# Editing a minibinder against a bacterial GmrSD restriction endonuclease N-terminal domain-containing protein

Target sequence: MSSEEVLLDIEQQIDKVHTQSLDLSFNELLDMHESGELDISPDYQRLFRWTEGARSRFIESLLLEMPVPPIYVVETENGVYQLIDGLQRFSSYLHLREELIAEHMEIQKGEKLTFSDCDILKSLNGLTYDDLPLALKIKLKRSC

Starting binder: EIIAEFEFEVNKEEYQKILKAVLKKAYKKGFILIDDYFDEDGFLITRFKNIKTGNWFDLKAKPIAKNRFILKIIFYKKQ

A model of the two together, with the target as the first chain:
């Protein structure tokens, strides 16, 4: 399924429900995903394609406080949100937190992201989330 | 086909102002974020497309130091 086909589906859903820009942190989005309040359709999840290095550089950018566009969701009839953009960024955060499931990439829950290819914060390379000092973990959780 | 390009070296506050202004106008006109990826120079590209017109634009951003970023905005017209 192409990304244009997914976006056309999203546009049709917008006509049926209200979309909104939620000013939510990545940790808030993770909590919603774990509780079942935020869903990522299997067809959309299969578009996840960033390498571990790209995921790492995105997390590095968050630590450097680079602003990024907000992630948009659509609320369905039963009050569950569907993710409609930001898949690469959110899935990278999920991988960092050992919560990503991406069967097409053979990633299972609990698998760690090992930082690679960070070129400003080079000391990150080789570390995992658990290796980070608390201050950096908090900073990442509060990133939007 | 590229129809306009803008480049800024900005701090976080300046970047947030530009981002808010661009996205407010883009979403009002019906643009939707359709892709994000890193290019070979290390820029995070977020791509927005108006699916009705086919026109699209990229926000390209790269941190260069603490509180220092390069931001590029490139507008394309569908052929």
């Amino acid at each position: 399924m192409s990304s244009e086909e997914v976006l056309l589906d999203i546009e049709q859903q917008i006509d049926k429900v209200h979309t909104q820009s939620l000013d939510l942190s990545f940790n808030e989005l993770l909590d919603m995903h774990e509780s079942g309040e935020l869903d990522i359709s299997p067809d959309y999840q299969r578009l996840f394609r960033w390498t571990e290095g790209a995921r790492s550089r995105f997390i590095e950018s968050l630590l450097l406080e680079m602003p990024v566009p907000p992630i948009y969701v659509v609320e369905t009839e039963n009050g569950v949100y569907q993710l409609i953009d930001g898949l690469q960024r959110f899935s990278s955060y999920l991988h960092l937190r050992e919560e990503l499931i991406a069967e097409h990439m053979e990633i299972q829950k609990g698998e760690k992201l090992t930082f690679s290819d960070c070129d400003i914060l080079k000391s990150l390379n080789g570390l995992t989330y658990d290796d980070l000092p608390l201050a950096l973990k908090i900073k990442l959780k509060r990133s939007c | 086909e590229i129809i306009a390009e803008f480049e800024f070296e900005v701090n976080k506050e300046e970047y947030q102002k530009i981002l808010k202004a661009v996205l407010k106008k883009a979403y009002k006109k019906g643009f939707i974020l359709i892709d994000d990826y890193f290019d070979e120079d290390g820029f995070l590209i977020t791509r927005f497309k108006n699916i009705k017109t086919g026109n699209w634009f990229d926000l390209k951003a790269k941190p260069i130091a603490k509180n220092r970023f390069i931001l590029k905005i490139i507008f394309y017209k569908k052929q």

Every structure and outcome here is a computed prediction, and no binding was measured.

## Step 1: Y27R/P63Y

Is Y27R/P63Y predicted to strengthen or weaken binding? It is predicted to strengthen it, and the variant becomes the incumbent, the design on which further edits are made.

On binder helix 1, R27 rests against target Y72, as the tyrosine did. On strand 4, Y63 keeps the proline's contacts with target L64 and I120 but gives up S61 and M66. The pose shifts, bringing binder L23 to target P70 and binder I32 to target E11 while some other contacts lapse. Neither edit can be credited alone.

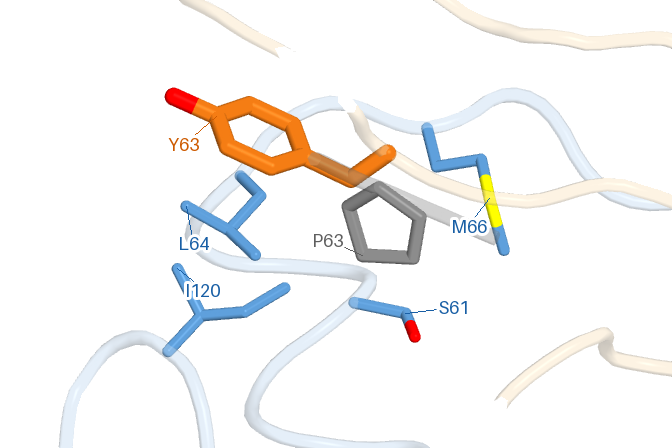
P63Y beside target S61, L64, M66 and I120, with the old side chain gray, the new one orange and target residues blue. Dashes in these pictures mark polar contacts in a single prediction; only those that persist from model to model count as bonds in the text.

## Step 2: L19F/L23E

Does L19F/L23E improve recognition of the target? No, predicted recognition worsens sharply, and the incumbent stays.

These helix 1 leucines cover target V68, P69 and P70. Binder F19 now meets both prolines, while E23 leaves them to hydrogen-bond with target Y72. A charge beside this nonpolar loop, a bulky ring, or both may be responsible.

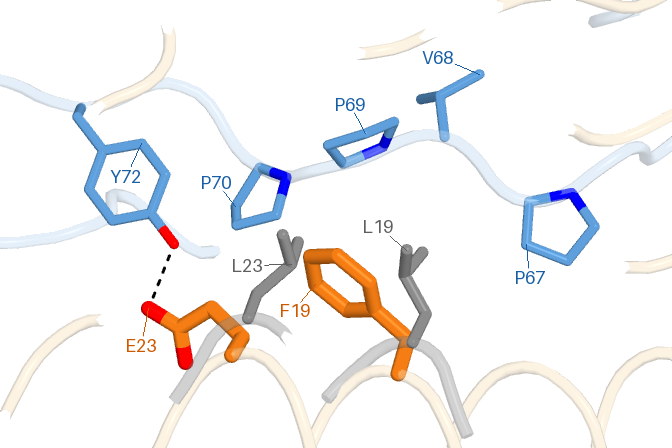
L19F/L23E with target P67, V68, P69, P70 and Y72.

## Step 3: I34V

What is the predicted binding consequence of I34V? None, so the edit is dropped.

On strand 2, valine touches target L7 as isoleucine did, so the extra methyl group appears dispensable. Binder I32 loses target E11 without evident cost.

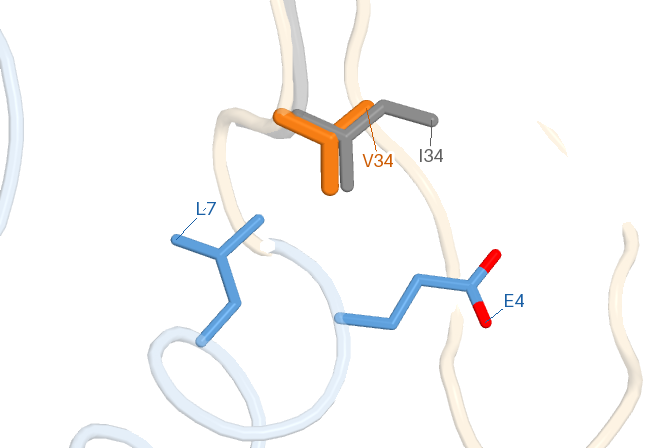
I34V with target E4 and L7.

## Step 4: F38Y

How does F38Y affect affinity? It has no discernible effect on predicted affinity, and F38 stays.

Either ring on strand 2 lies against target A54, R57 and F58. Tyrosine adds hydrogen bonds to target S61 and the backbone of R57 and F58. These may only repay the cost of taking its hydroxyl out of water.

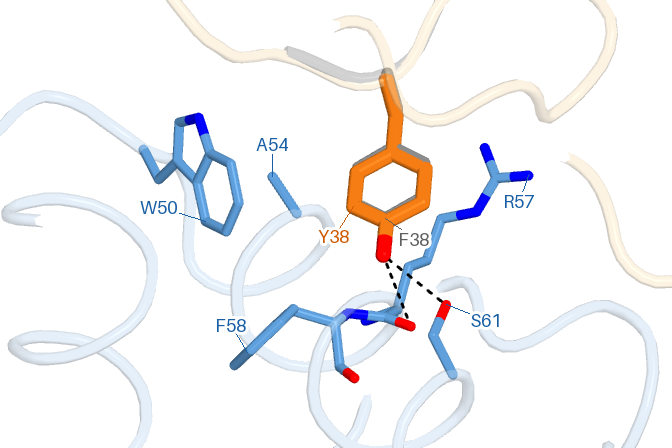
F38Y with target W50, A54, R57, F58 and S61.

## Step 5: Y63M

Is Y63M expected to strengthen or weaken binding? It is expected to weaken it greatly, so Y63 stays.

Methionine on strand 4 still reaches target L64 but loses I120. Binder D36 also loses its backbone hydrogen bond to target R49, and binder A61 parts from target M66. A broad, rigid ring may seat this edge better than a flexible chain.

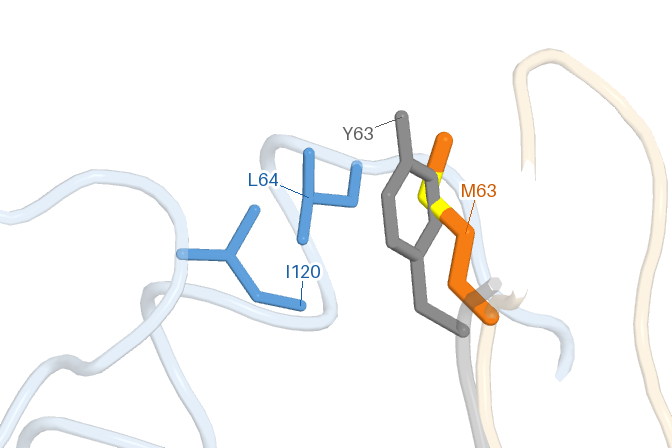
Y63M with target L64 and I120.

## Step 6: K49H

Does K49H confer better recognition? No, modelled recognition is essentially unaffected, and K49 is kept.

The strand 3 lysine forms a salt bridge with target E4, whereas histidine finds no lasting partner. Contacts with target L7, L8 and E11 also go, suggesting that this target helix contributes little.

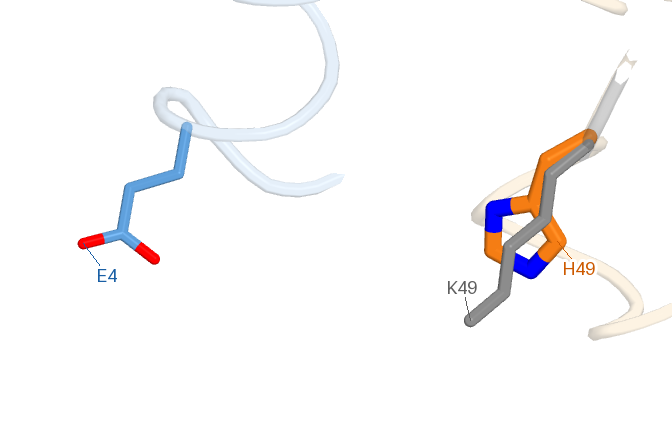
K49H with target E4.

## Step 7: Y15K/I34M

What verdict describes the predicted change in binding with Y15K/I34M? None, and neither edit is carried forward.

On helix 1, Y15 hydrogen-bonds to the backbone of target P67. K15 bonds instead to the backbone of target E65 and M66 while lying against M66 and P67, perhaps an even trade. On strand 2, M34 keeps target L7 and adds E4.

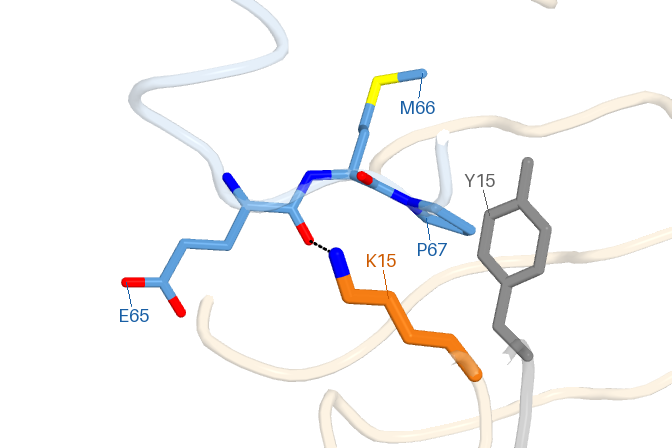
Y15K with target E65, M66 and P67.

## Step 8: L19I

What does L19I do to affinity? Computed affinity hardly moves, and L19 remains.

Leucine on helix 1 touches target V68 and P69, while isoleucine holds no steady contact. Binder Y15 picks up target V68, but other contacts disappear, so the contacts do not readily explain this tolerance.

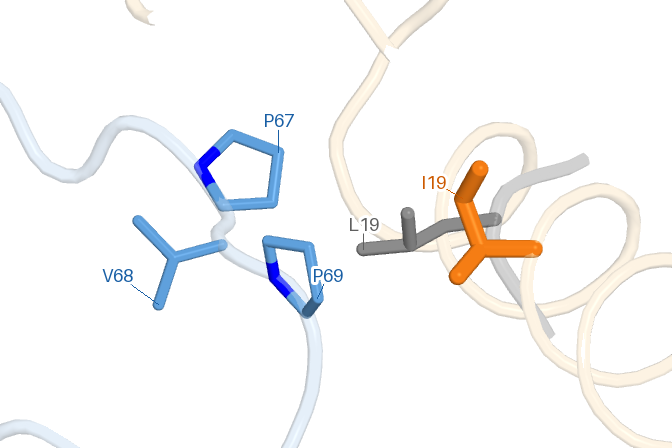
L19I with target P67, V68 and P69.

## Step 9: D36I/F38G

Is D36I/F38G predicted to tighten or loosen binding? It is predicted to loosen it severely, and the incumbent stands.

On strand 2, I36 forfeits the aspartate's salt bridge with target R89 and its backbone hydrogen bond to target R49. G38 makes a backbone hydrogen bond to target R57 but has no ring to cover A54, R57 and F58. Losing the charge or the ring could each be costly.

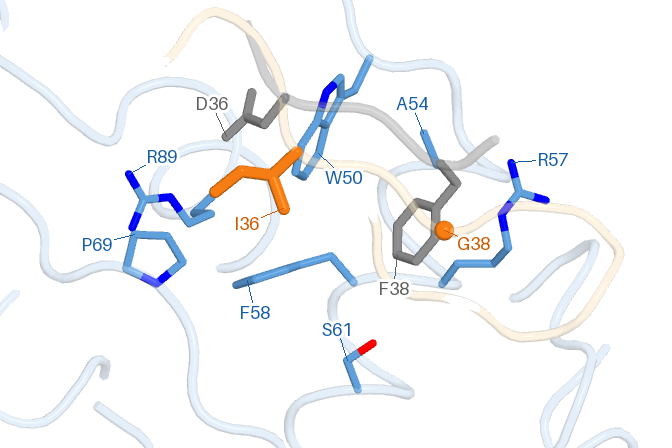
D36I/F38G with target W50, A54, R57, F58, S61, P69 and R89.

## Step 10: I34M

Does I34M alone improve recognition? No, predicted recognition stays level, and I34 is retained.

Here methionine loses the isoleucine's contact with target L7 and finds no stable replacement. As with valine, this suggests that little depends on this strand 2 side chain.

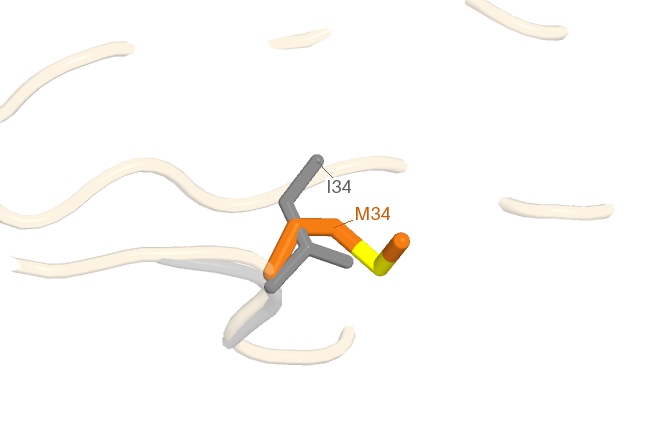
I34M with the old binder laid onto the new pose and no target residue near enough to draw.

## Step 11: L23N/R27E

What is the modelled binding consequence of L23N/R27E? Decline, so both edits are dropped.

On helix 1, N23 keeps target P70 but loses P69. E27 stays against target Y72 and adds a hydrogen bond to it. As in step 2, a polar residue at binder position 23 accompanies a setback, hinting that the prolines prefer a nonpolar partner. The charge reversal may also contribute.

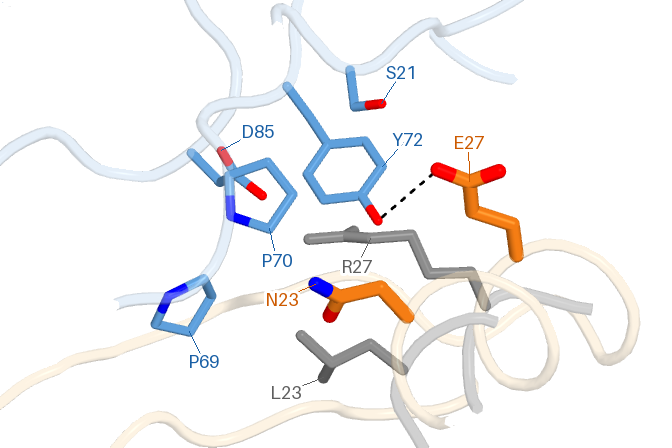
L23N/R27E with target S21, P69, P70, Y72 and D85.

## Step 12: R27K/D36E

What effect does R27K/D36E have on affinity? No clear change is predicted, and the incumbent stays.

K27 on helix 1 still meets target Y72. E36 on strand 2 preserves the salt bridge with target R89 and the backbone bonds to R49 and W50, adding a hydrogen bond to the backbone of target Q88. Both edits conserve charge, which may be why they are tolerated.

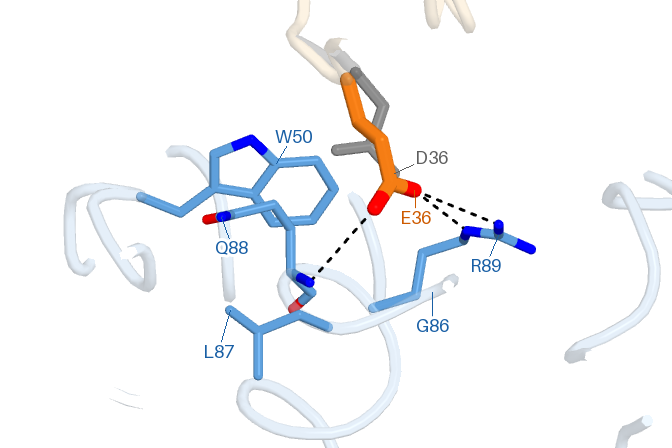
D36E with target W50, G86, L87, Q88 and R89.

## Step 13: L33Q/Y63A

Is L33Q/Y63A predicted to strengthen or weaken binding? It is predicted to weaken it, and the pair is set aside.

L33 on strand 2 only grazes target L7, D85 and R89, whereas glutamine rests on D85 and hydrogen-bonds to R89. On strand 4, A63 keeps target L64 but loses I120. That echoes Y63M and makes the missing ring a plausible cause, though the edits are not separated.

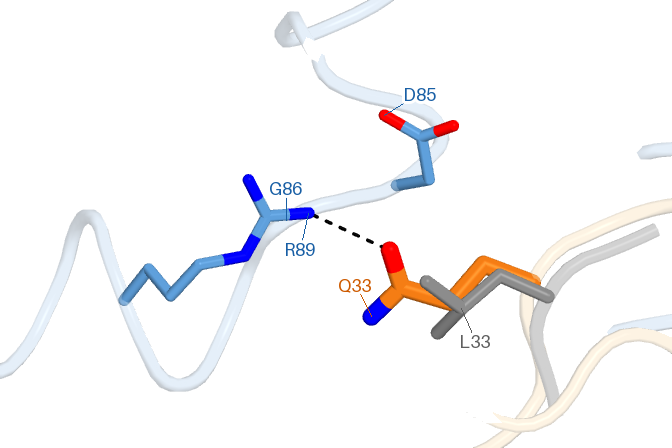
L33Q with target D85, G86 and R89.

## Step 14: L19N/T46S

Does L19N/T46S improve recognition? No, computed recognition worsens, and the incumbent holds.

On helix 1, the leucine's packing against target V68 and P69 dwindles to a glancing contact with asparagine. On strand 3, serine lacks the threonine's methyl group and scarcely reaches target P69. Both edits thin the nonpolar cover over the same loop.

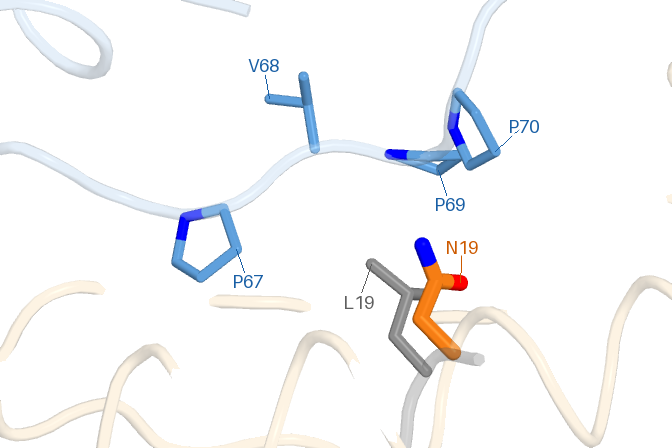
L19N with target P67, V68, P69 and P70.

## Step 15: T46S

What is the predicted consequence of T46S alone for binding? None, and T46 stays.

The strand 3 contact with target P69 fades again, this time without a penalty. The previous decline therefore probably stems from L19N or the combination. Since L19I is tolerated despite losing contacts, nonpolar character at binder position 19 may matter more than any particular contact.

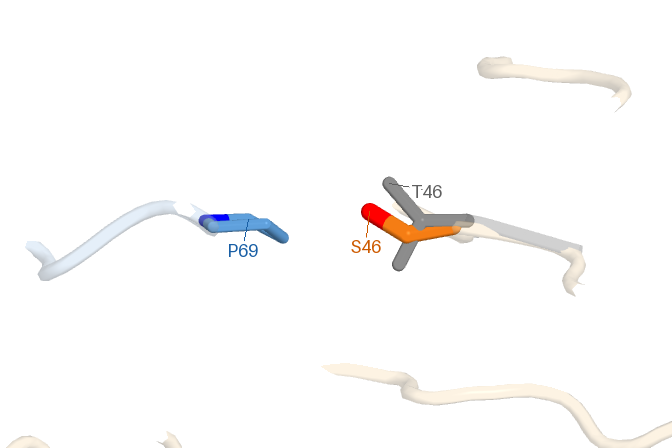
T46S with target P69.

## Step 16: D35E/F38I

How does D35E/F38I affect affinity? Predicted affinity falls steeply, and neither edit is kept.

On strand 2, E35 maintains the salt bridge with target R49, while I38 keeps target R57 and F58 but loses A54. Binder D36 also loses its backbone bond to target R49. With tyrosine tolerated and both the glycine and isoleucine variants faring badly, binder position 38 seems to favor a ring, although both setbacks include a second edit.

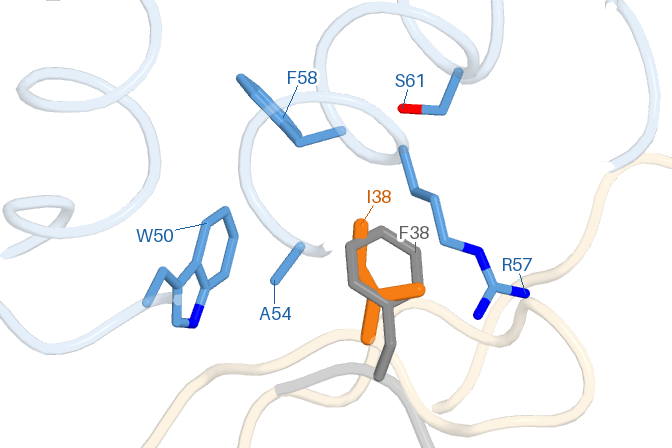
F38I with target W50, A54, R57, F58 and S61.

## Step 17: L33R/I34V

Is L33R/I34V expected to strengthen or weaken binding? It is expected to weaken it greatly, so the incumbent remains.

Where leucine made only faint contact, R33 on strand 2 forms a salt bridge with target D85 but also sits near the positive charge of target R89. Binder V34 only brushes target L7, and contacts with target M66, P69 and Y72 are lost elsewhere. I34V alone is neutral, so the arginine's charge or bulk is the likelier cause.

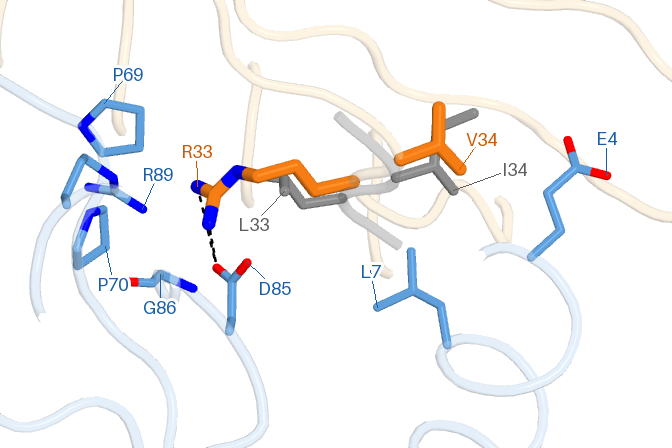
L33R/I34V with target E4, L7, P69, P70, D85, G86 and R89.

## Step 18: L33A

Does L33A confer better recognition? Yes, predicted recognition improves, and this variant becomes the incumbent.

Unlike the loosely touching leucine, A33 settles against target D85 and forms a backbone hydrogen bond with it. Binder D36 gains packing against target R89, and binder L44 against target F58, while binder I32 loses target E11. A small side chain probably lets strand 2 approach more closely.

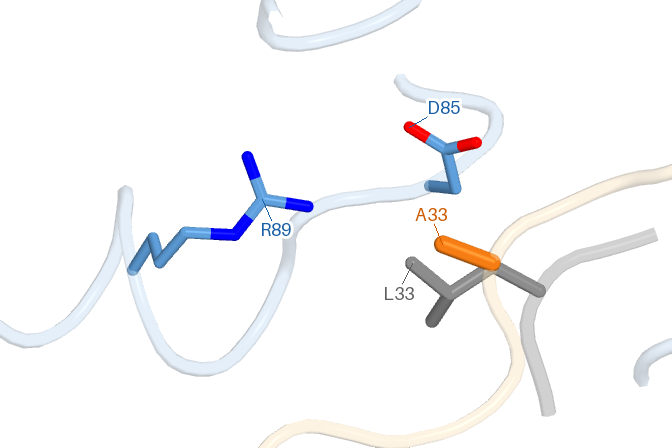
L33A with target D85 and R89.

## The design carrying Y27R/L33A/P63Y

The best design overall is predicted to bind far better than the start, and its interface is modelled with confidence.

Final binder: EIIAEFEFEVNKEEYQKILKAVLKKARKKGFIAIDDYFDEDGFLITRFKNIKTGNWFDLKAKYIAKNRFILKIIFYKKQ

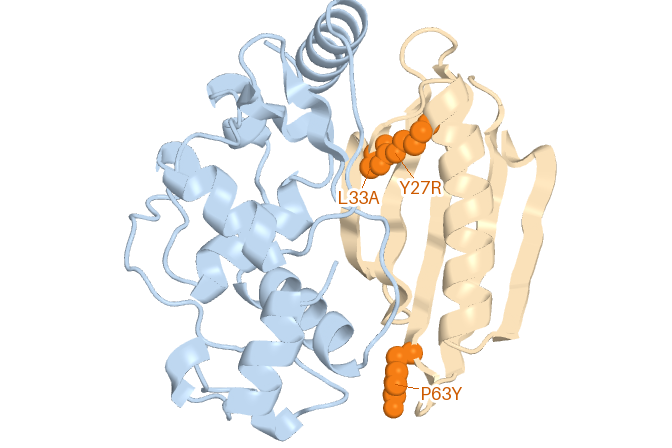
The whole final complex, with the target pale blue, the binder pale orange and the Y27R/L33A/P63Y side chains as orange spheres.

## What this target wants from a binder

On binder strand 2, the predictions favor a small residue at 33, where alanine bonds through its backbone to target D85. They also appear to favor an acid at 36, facing target R89, and an aromatic ring at 38, against target A54, R57 and F58, though the evidence for needing these comes from paired edits. On strand 4, they favor tyrosine at 63, spanning target L64 and I120.

On helix 1, the better designs keep nonpolar, aliphatic residues at 19 and 23 beside the target's proline-rich loop, with arginine or lysine at 27 against target Y72. Binder positions 15, 34, 46 and 49 tolerate the substitutions tried in at least one variant each.

The predictions argue against arginine at binder position 33, polar residues at 19 or 23, and removing the ring at 38 or 63. An added hydrogen bond or salt bridge does not by itself promise better predicted binding, because the side chain must also suit the space and charges around it.